# Side chain by side chain: a minibinder for ribosomal protein bS6

A glutamate sits beside a patch of valine, methionine and leucine, a negative charge at the edge of an oily surface. It belongs to the β-sheet of our target, small ribosomal subunit protein bS6 from Spirochaetota.

Target sequence: MSAYVHREDLMRQYELVTVLNSEEEEFKSGKQAIVDLLSQYKAIDVKEEDMGDRPLSYPIKKKTRAHYVLYRMSFDPASIASLERAIKLNPLVLKHLVVKIEE

Starting binder, 91 residues: SLEELARQKKKLFKMMKDFKGLKLEEVPNREIDDLGRKILSLAVRLQQNPDVTFSEEERKAVNEMSKYLYIVLLDALRKILAEEAAEELNQ

Predicted starting complex, target first:
Amino acid sequence: MSAYVHREDLMRQYELVTVLNSEEEEFKSGKQAIVDLLSQYKAIDVKEEDMGDRPLSYPIKKKTRAHYVLYRMSFDPASIASLERAIKLNPLVLKHLVVKIEE
Amino acid sequence: SLEELARQKKKLFKMMKDFKGLKLEEVPNREIDDLGRKILSLAVRLQQNPDVTFSEEERKAVNEMSKYLYIVLLDALRKILAEEAAEELNQ
């Protein structure tokens, strides 16, 4: 019954889209905060894609534009809820979306 | 098998075409979310598989669709969360 499982064997592929402030200092800080969280939770093979500055479909904190950044990574599914909670609490990140890549 | 991957590639483009044909304002936000996530997941999986070949035109179409889907899904999520908050307030 009792069996241990290596953390790497439980990893799954995810994409994380983050919506960050467009102002340069806030953008840099927001992006660094995401990178730090991914490192804290030991994400593997993290790949970043800058999706660009884009208009928002509705204002967020009086902003009409934001900078979208995509992260692709291998990540422990058991830690996703904690990651999302940490992102939601960070005021430097306006919104986020996690997509699990199905096998 | 290469045959199965070819079938999945054709399935991806059919799903993308069908999604483009939707009138999103007439589709429940949960259905937009479910379908968009399926398309994105399949697209990523096939793009990461070296045995799957995309022409330049196909690669461009998948990339454009993926970027569009992320934006659509972020908007759908906002609406889903607003709907859930309103339901909790009324109960």

Every structure and outcome here comes from computation, and none has been measured in an experiment.

The starting binder meets the target with its second and third helices. Helix 2 follows the end of the target's chain, from Val98 to Glu103. Helix 3 crosses the sheet, where it meets that glutamate, Glu15, and reaches a loop carrying target Ser57 and Tyr58. Each candidate is made from the best design so far, called the template, and is compared with it.

Candidate 1. With S41E, the binder is predicted to grip the target far worse. Binder Ser41, in helix 2, hydrogen-bonds to the backbone of target Glu102. Glutamate is longer and brings a negative charge toward an already acidic tail. That may be a poor match, but the variant cannot be placed reliably, so its contacts are unknown.

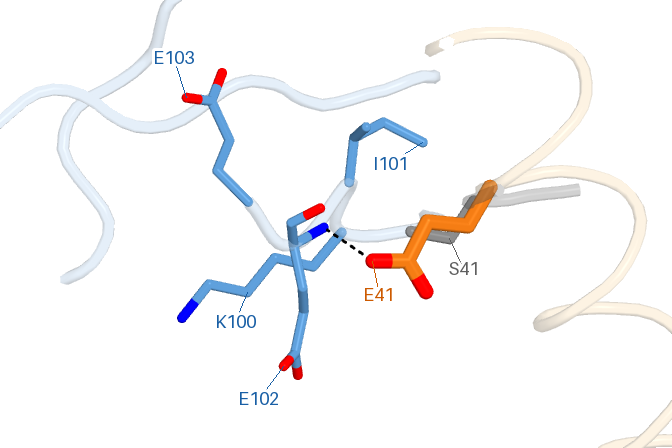
S41E, with the old side chain in gray, the new one in orange, and target Lys100, Ile101, Glu102 and Glu103 in blue. Here and below, any dashes link polar atoms that lie close in one sampled model; the discussion ignores those that don't recur across predictions.

Candidate 2. Put simply, K67E is expected to make the binder stick less tightly. Binder Lys67, in helix 3, rests against target Met51 and lies near the positive charge of target Arg54. Reversing the charge looks attractive on paper, yet the variant has no dependable binding position. One possible reason is repulsion from target Glu49, which is also nearby.

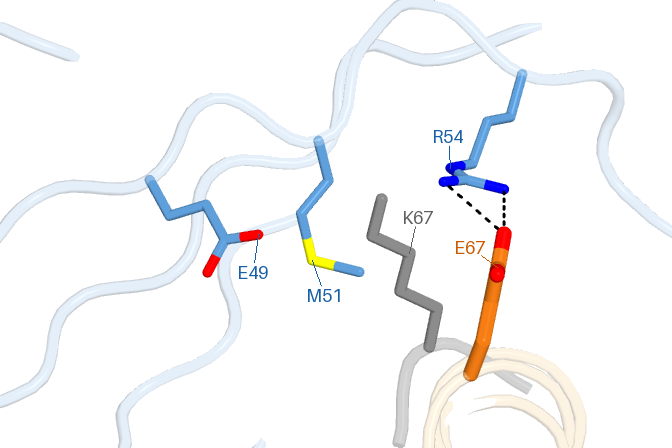
K67E beside target Glu49, Met51 and Arg54.

Candidate 3. The modelled interaction between the target and the R37D variant suffers badly. Binder Arg37 reaches from helix 2 to hydrogen-bond with the backbone of target Val98. Aspartate is much shorter and cannot donate such a bond, which may explain the loss, although the new complex is too uncertain to inspect.

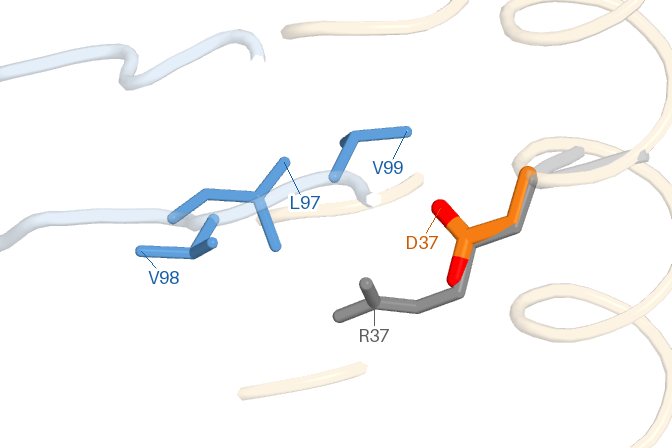
R37D laid onto the template's pose, with target Leu97, Val98 and Val99.

Candidate 4. With S41F, the computed grip on the target is far weaker. Phenylalanine replaces the hydroxyl that bonds to the backbone of target Glu102 with a bulky ring. No trustworthy arrangement emerges, so crowding and the missing hydrogen bond are both possible causes.

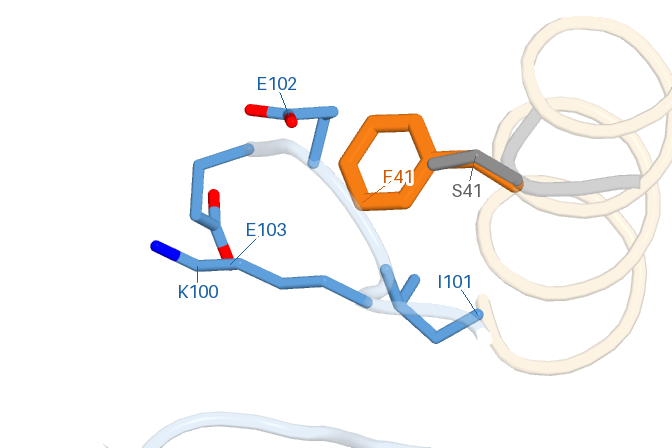
S41F laid onto the template's pose, with target Lys100 through Glu103.

Candidate 5. S41A is predicted to make the binder stick far less tightly. Alanine is serine without the hydroxyl, so it adds neither bulk nor charge, and still the binder finds no clear placement. This suggests that the hydrogen bond to target Glu102 matters in its own right. The starting design remains the template.

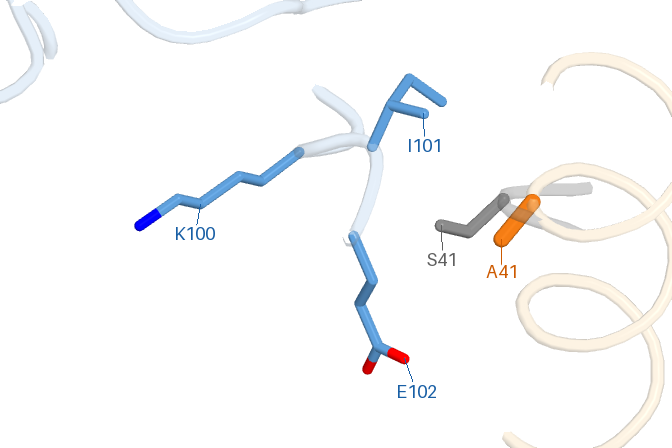
S41A next to target Lys100, Ile101 and Glu102.

Candidate 6. The predicted interaction between the target and the L77K variant benefits greatly. Binder Leu77, in helix 3, only grazes target His96 and Leu97, whereas lysine hydrogen-bonds to the backbone of His96. A long, flexible side chain with a donor at its tip seems to use a polar group that leucine cannot. L77K is carried forward in the new template.

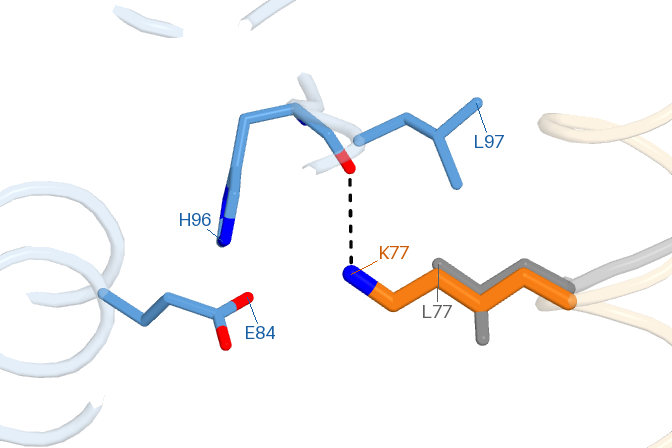
L77K with target Glu84, His96 and Leu97.

Candidate 7. With D75Y, the binder is expected to grip far worse. Binder Asp75, in helix 3, hydrogen-bonds to target Ser57 in the starting design, though in the current template it only brushes Ser57 and Tyr58. Tyrosine lies against both loop residues, so the added contact does not explain the decline. Losing the negative charge may outweigh the extra packing.

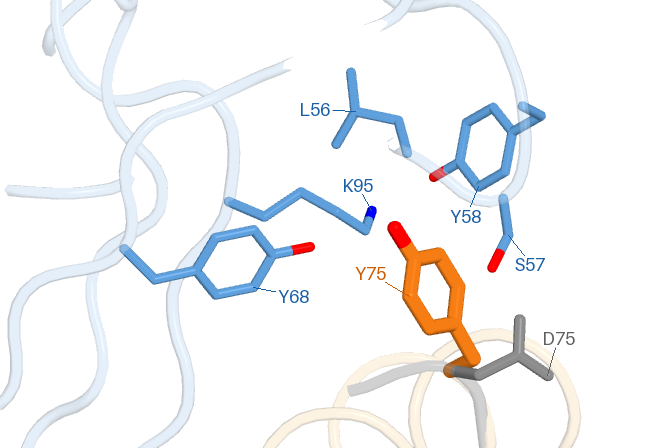
D75Y among target Leu56, Ser57, Tyr58, Tyr68 and Lys95.

Candidate 8. Put simply, S41M makes the modelled binder stick far less tightly. Methionine keeps the contact that serine has with target Ile101 in this template, but gives up the hydrogen bond to the Glu102 backbone. Binder Arg45 also loses touch with target Glu103. As with alanine, the likely lesson is that the hydroxyl helps hold the target's tail against helix 2.

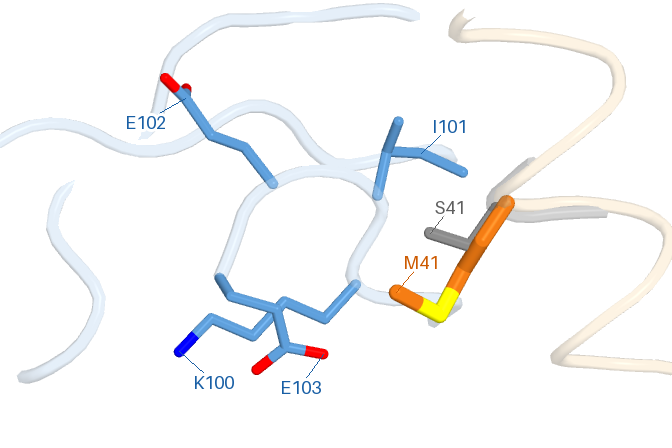
S41M alongside target Lys100 through Glu103.

Candidate 9. The computed interaction between the target and the D75A variant suffers heavily. Aspartate's light touch on target Ser57 and Tyr58 gives way to no lasting contact at all. So small a change in contacts hardly accounts for so large a loss, which again points toward the carboxylate itself.

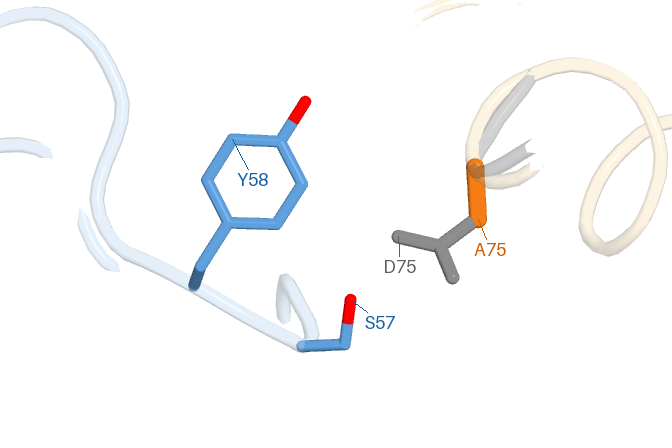
D75A near target Ser57 and Tyr58.

Candidate 10. With D75V, the predicted grip is far worse. Valine puts a branched, nonpolar group where aspartate skims the target's loop, and the complex cannot be modelled with confidence. Valine is also a poor helix former, but the simpler inference is what it shares with tyrosine and alanine: all remove the charge.

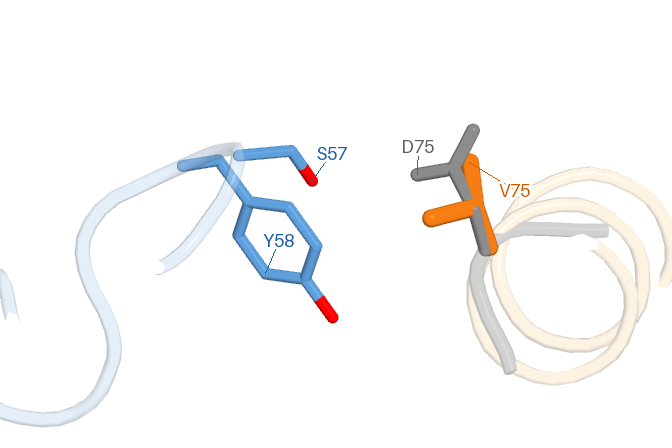
D75V laid onto the template's pose, with target Ser57 and Tyr58.

Candidate 11. K67M is expected to make this template stick far less tightly. Methionine preserves lysine's contact with target Met51 and adds one with target Arg54, while binder Ile71 loses its own contact with Arg54. The new side chain may be displacing its neighbor, though that exchange does not clearly explain the size of the drop.

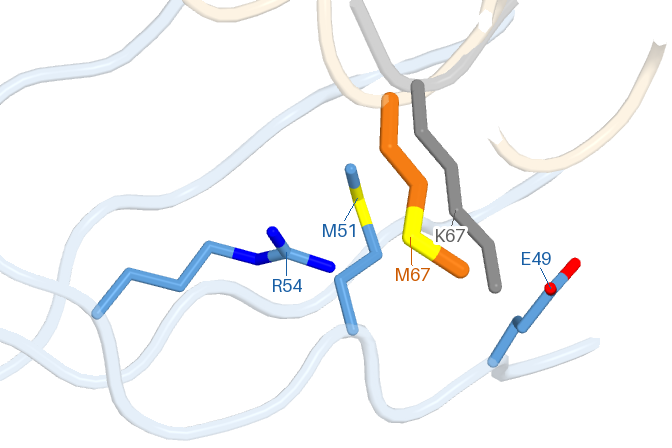
K67M with target Glu49, Met51 and Arg54.

Candidate 12. The modelled interaction between the target and the R78P variant benefits. Binder Arg78, in helix 3, leans on target Tyr58 but sits close to the like charge of target Lys95. Proline hardly reaches Tyr58 and carries no charge. Elsewhere, binder Tyr70 settles against target Glu15, the backbone of binder Leu74 hydrogen-bonds to Lys95, and binder Asp75 regains its bond to target Ser57. Proline is usually risky in a helix, so the gain may reflect relief of repulsion, a local change of shape, or both. R78P joins L77K in the template.

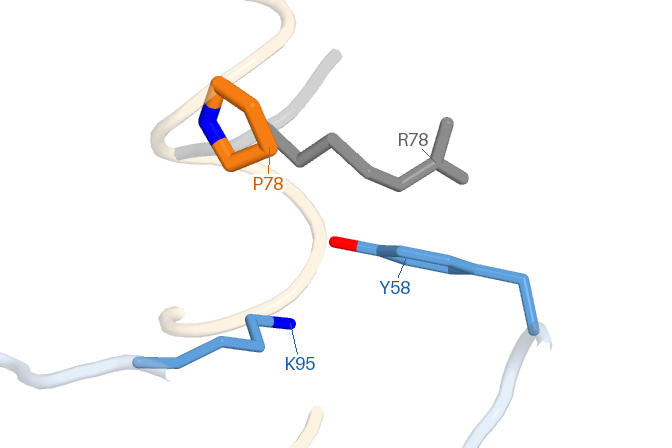
R78P beside target Tyr58 and Lys95.

Candidate 13. With L74F, the binder is predicted to grip far worse. Binder Leu74, in helix 3, nestles among target Val19, Tyr68, Lys95, His96 and Leu97. Phenylalanine is also hydrophobic, but its rigid ring is probably the wrong shape for this hollow. The variant yields no reliable complex in which to check that idea.

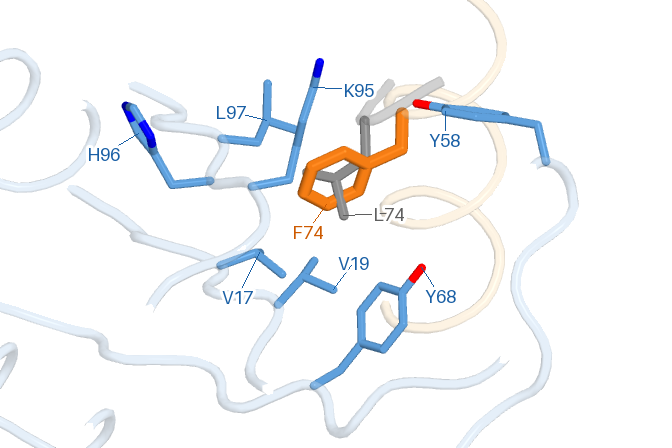
L74F among target Val19, Tyr68, Lys95, His96, Leu97 and their neighbors.

Candidate 14. K67M, now on the template containing Pro78, is computed to leave the binder sticking about as before. Methionine maintains the contact with target Met51 and removes the positive charge near target Arg54. This time binder Ile71 keeps its contact, which may be why the result differs from candidate 11. A mutation's effect can depend on its background. This one is not carried forward.

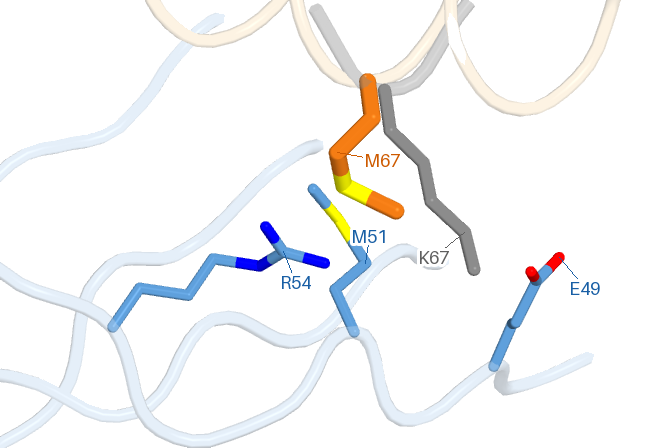
K67M shown against target Glu49, Met51 and Arg54.

Candidate 15. The predicted interaction between the target and the Q48L variant suffers. Binder Gln48, in helix 2, makes only glancing contact with target Gln13, and leucine sits more firmly against it. Binder Val44 and Ile71 also pick up contacts with target Glu15 and Tyr68, respectively. However, binder Lys77 loses a hydrogen bond to the side chain of target His96, and the added packing apparently fails to compensate.

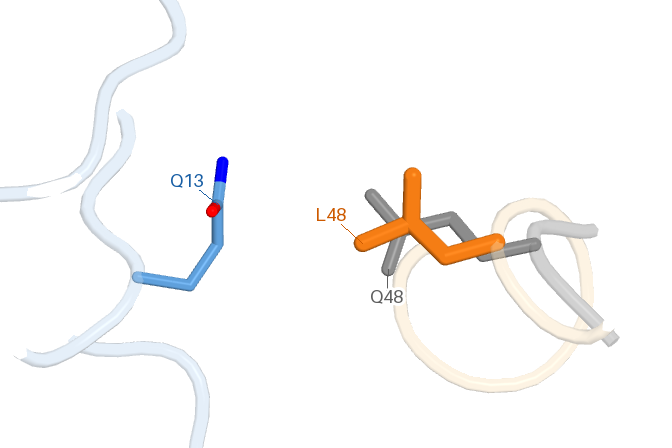
Q48L next to target Gln13.

Candidate 16. With R37V, the modelled grip is weaker. Valine trades arginine's hydrogen bond to the target Val98 backbone for packing against Val99 and Glu102. Binder Ser41 gains packing with target Ile101 and Glu102, and binder Lys67 forms a salt bridge with target Glu49. Yet binder Lys77 loses its bonds to both the backbone and side chain of target His96. The lost hydrogen bonds seem to be worth more than the gains.

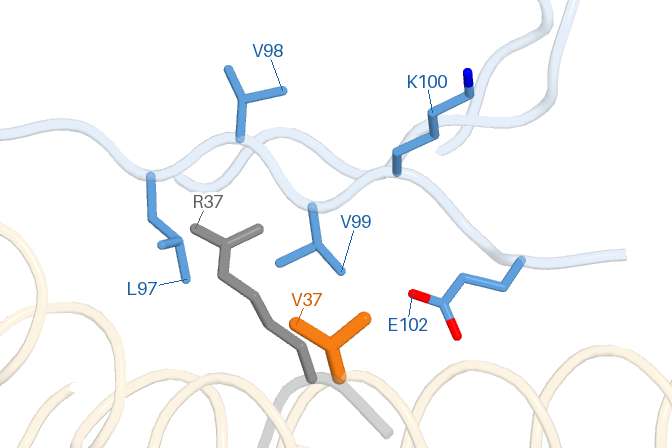
R37V with target Leu97 through Lys100 and Glu102.

Candidate 17. Put simply, L74I is predicted to make the binder stick less tightly. Isoleucine has leucine's atoms but branches closer to the backbone. It still meets target Lys95 and Leu97, but loses Val19, Tyr68 and His96, along with the hydrogen bond from its own backbone to Lys95. Together with phenylalanine, it suggests that this hollow selects for shape as well as oiliness.

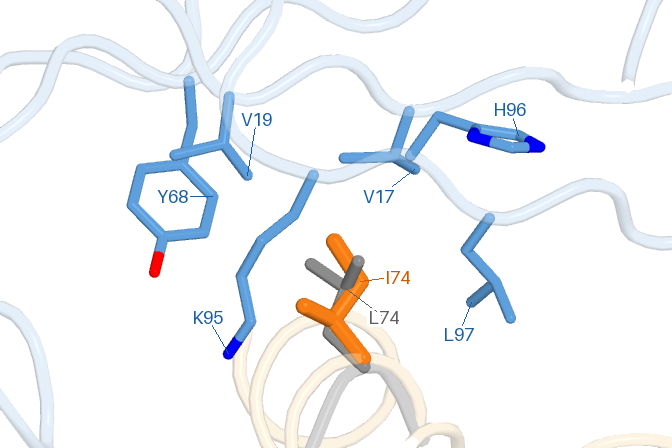
L74I among target Val17, Val19, Tyr68, Lys95, His96 and Leu97.

Candidate 18. The computed interaction between the target and the I71M variant is essentially unaffected. Binder Ile71, in helix 3, lies against target Arg54. Methionine does the same and extends to target Tyr68, a gain perhaps offset by the cost of ordering a more flexible side chain. The template keeps isoleucine.

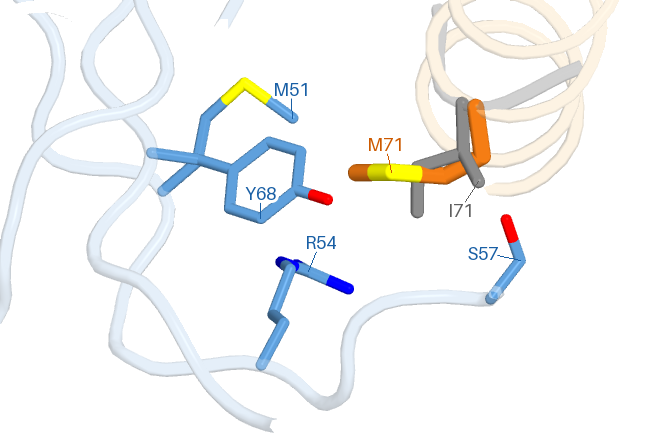
I71M near target Met51, Arg54, Ser57 and Tyr68.

Candidate 19. With Y70R, the binder is expected to grip about the same. Binder Tyr70, in helix 3, hydrogen-bonds to target Glu15 and covers target Val17, Met51 and Leu70. Arginine covers the same oily patch and forms a salt bridge with Glu15, but also approaches the like charge of target Arg72. Meanwhile, binder Ile71 gains contact with target Tyr68 and binder Lys67 loses Met51. These changes plausibly cancel, and the template keeps tyrosine.

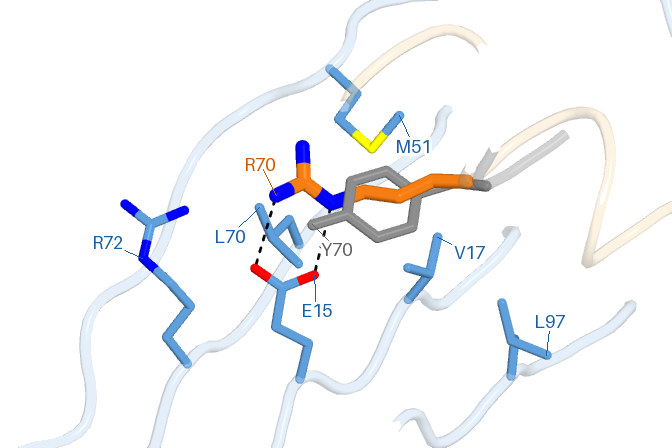
Y70R with target Glu15, Val17, Met51, Leu70, Arg72 and Leu97.

The best design overall is L77K/R78P, from candidate 12: SLEELARQKKKLFKMMKDFKGLKLEEVPNREIDDLGRKILSLAVRLQQNPDVTFSEEERKAVNEMSKYLYIVLLDAKPKILAEEAAEELNQ

It is predicted to bind far better than the start, and its interface is modelled with confidence. Binder Lys77 hydrogen-bonds to the backbone and side chain of target His96 and forms a salt bridge with target Glu84. Binder Asp75 bonds to target Ser57 and pairs with the charge of target Lys95.

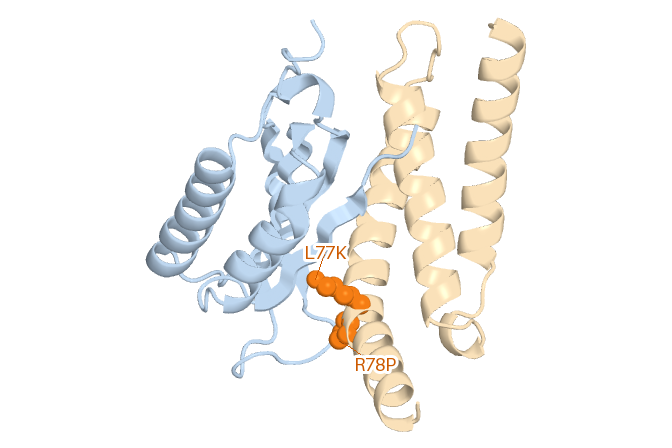
The whole final complex, with the target in pale blue, the binder in pale orange, and binder Lys77 and Pro78 as orange spheres.

So what does this target want from a binder? Along helix 2, the predictions favor side chains that hydrogen-bond to the target's backbone: a long donor such as Arg37 for target Val98, and especially the small hydroxyl of Ser41 for target Glu102. Acidic and nonpolar replacements fare worse at both positions. Binder Leu40, Val44 and Arg45 also line this stretch, though no candidate tests them.

On helix 3, the predictions favor leucine at 74 to fit the hollow, aspartate at 75 near target Ser57 and Lys95, and lysine at 77 to reach target His96 and Glu84. Proline is preferred to arginine at 78, but it is the only alternative tried. There is more freedom at 70, where tyrosine or arginine can cover the oily patch and offer Glu15 a polar tip, and at 71, where isoleucine or methionine serves. At 67, lysine is the safer choice, since methionine is tolerated in only one of the two backgrounds.

The predictions argue against glutamate at 67, a differently shaped hydrophobe at 74 and removal of the charge at 75. They also discourage trading hydrogen bonds for extra packing, including when the bond that disappears is on the other helix.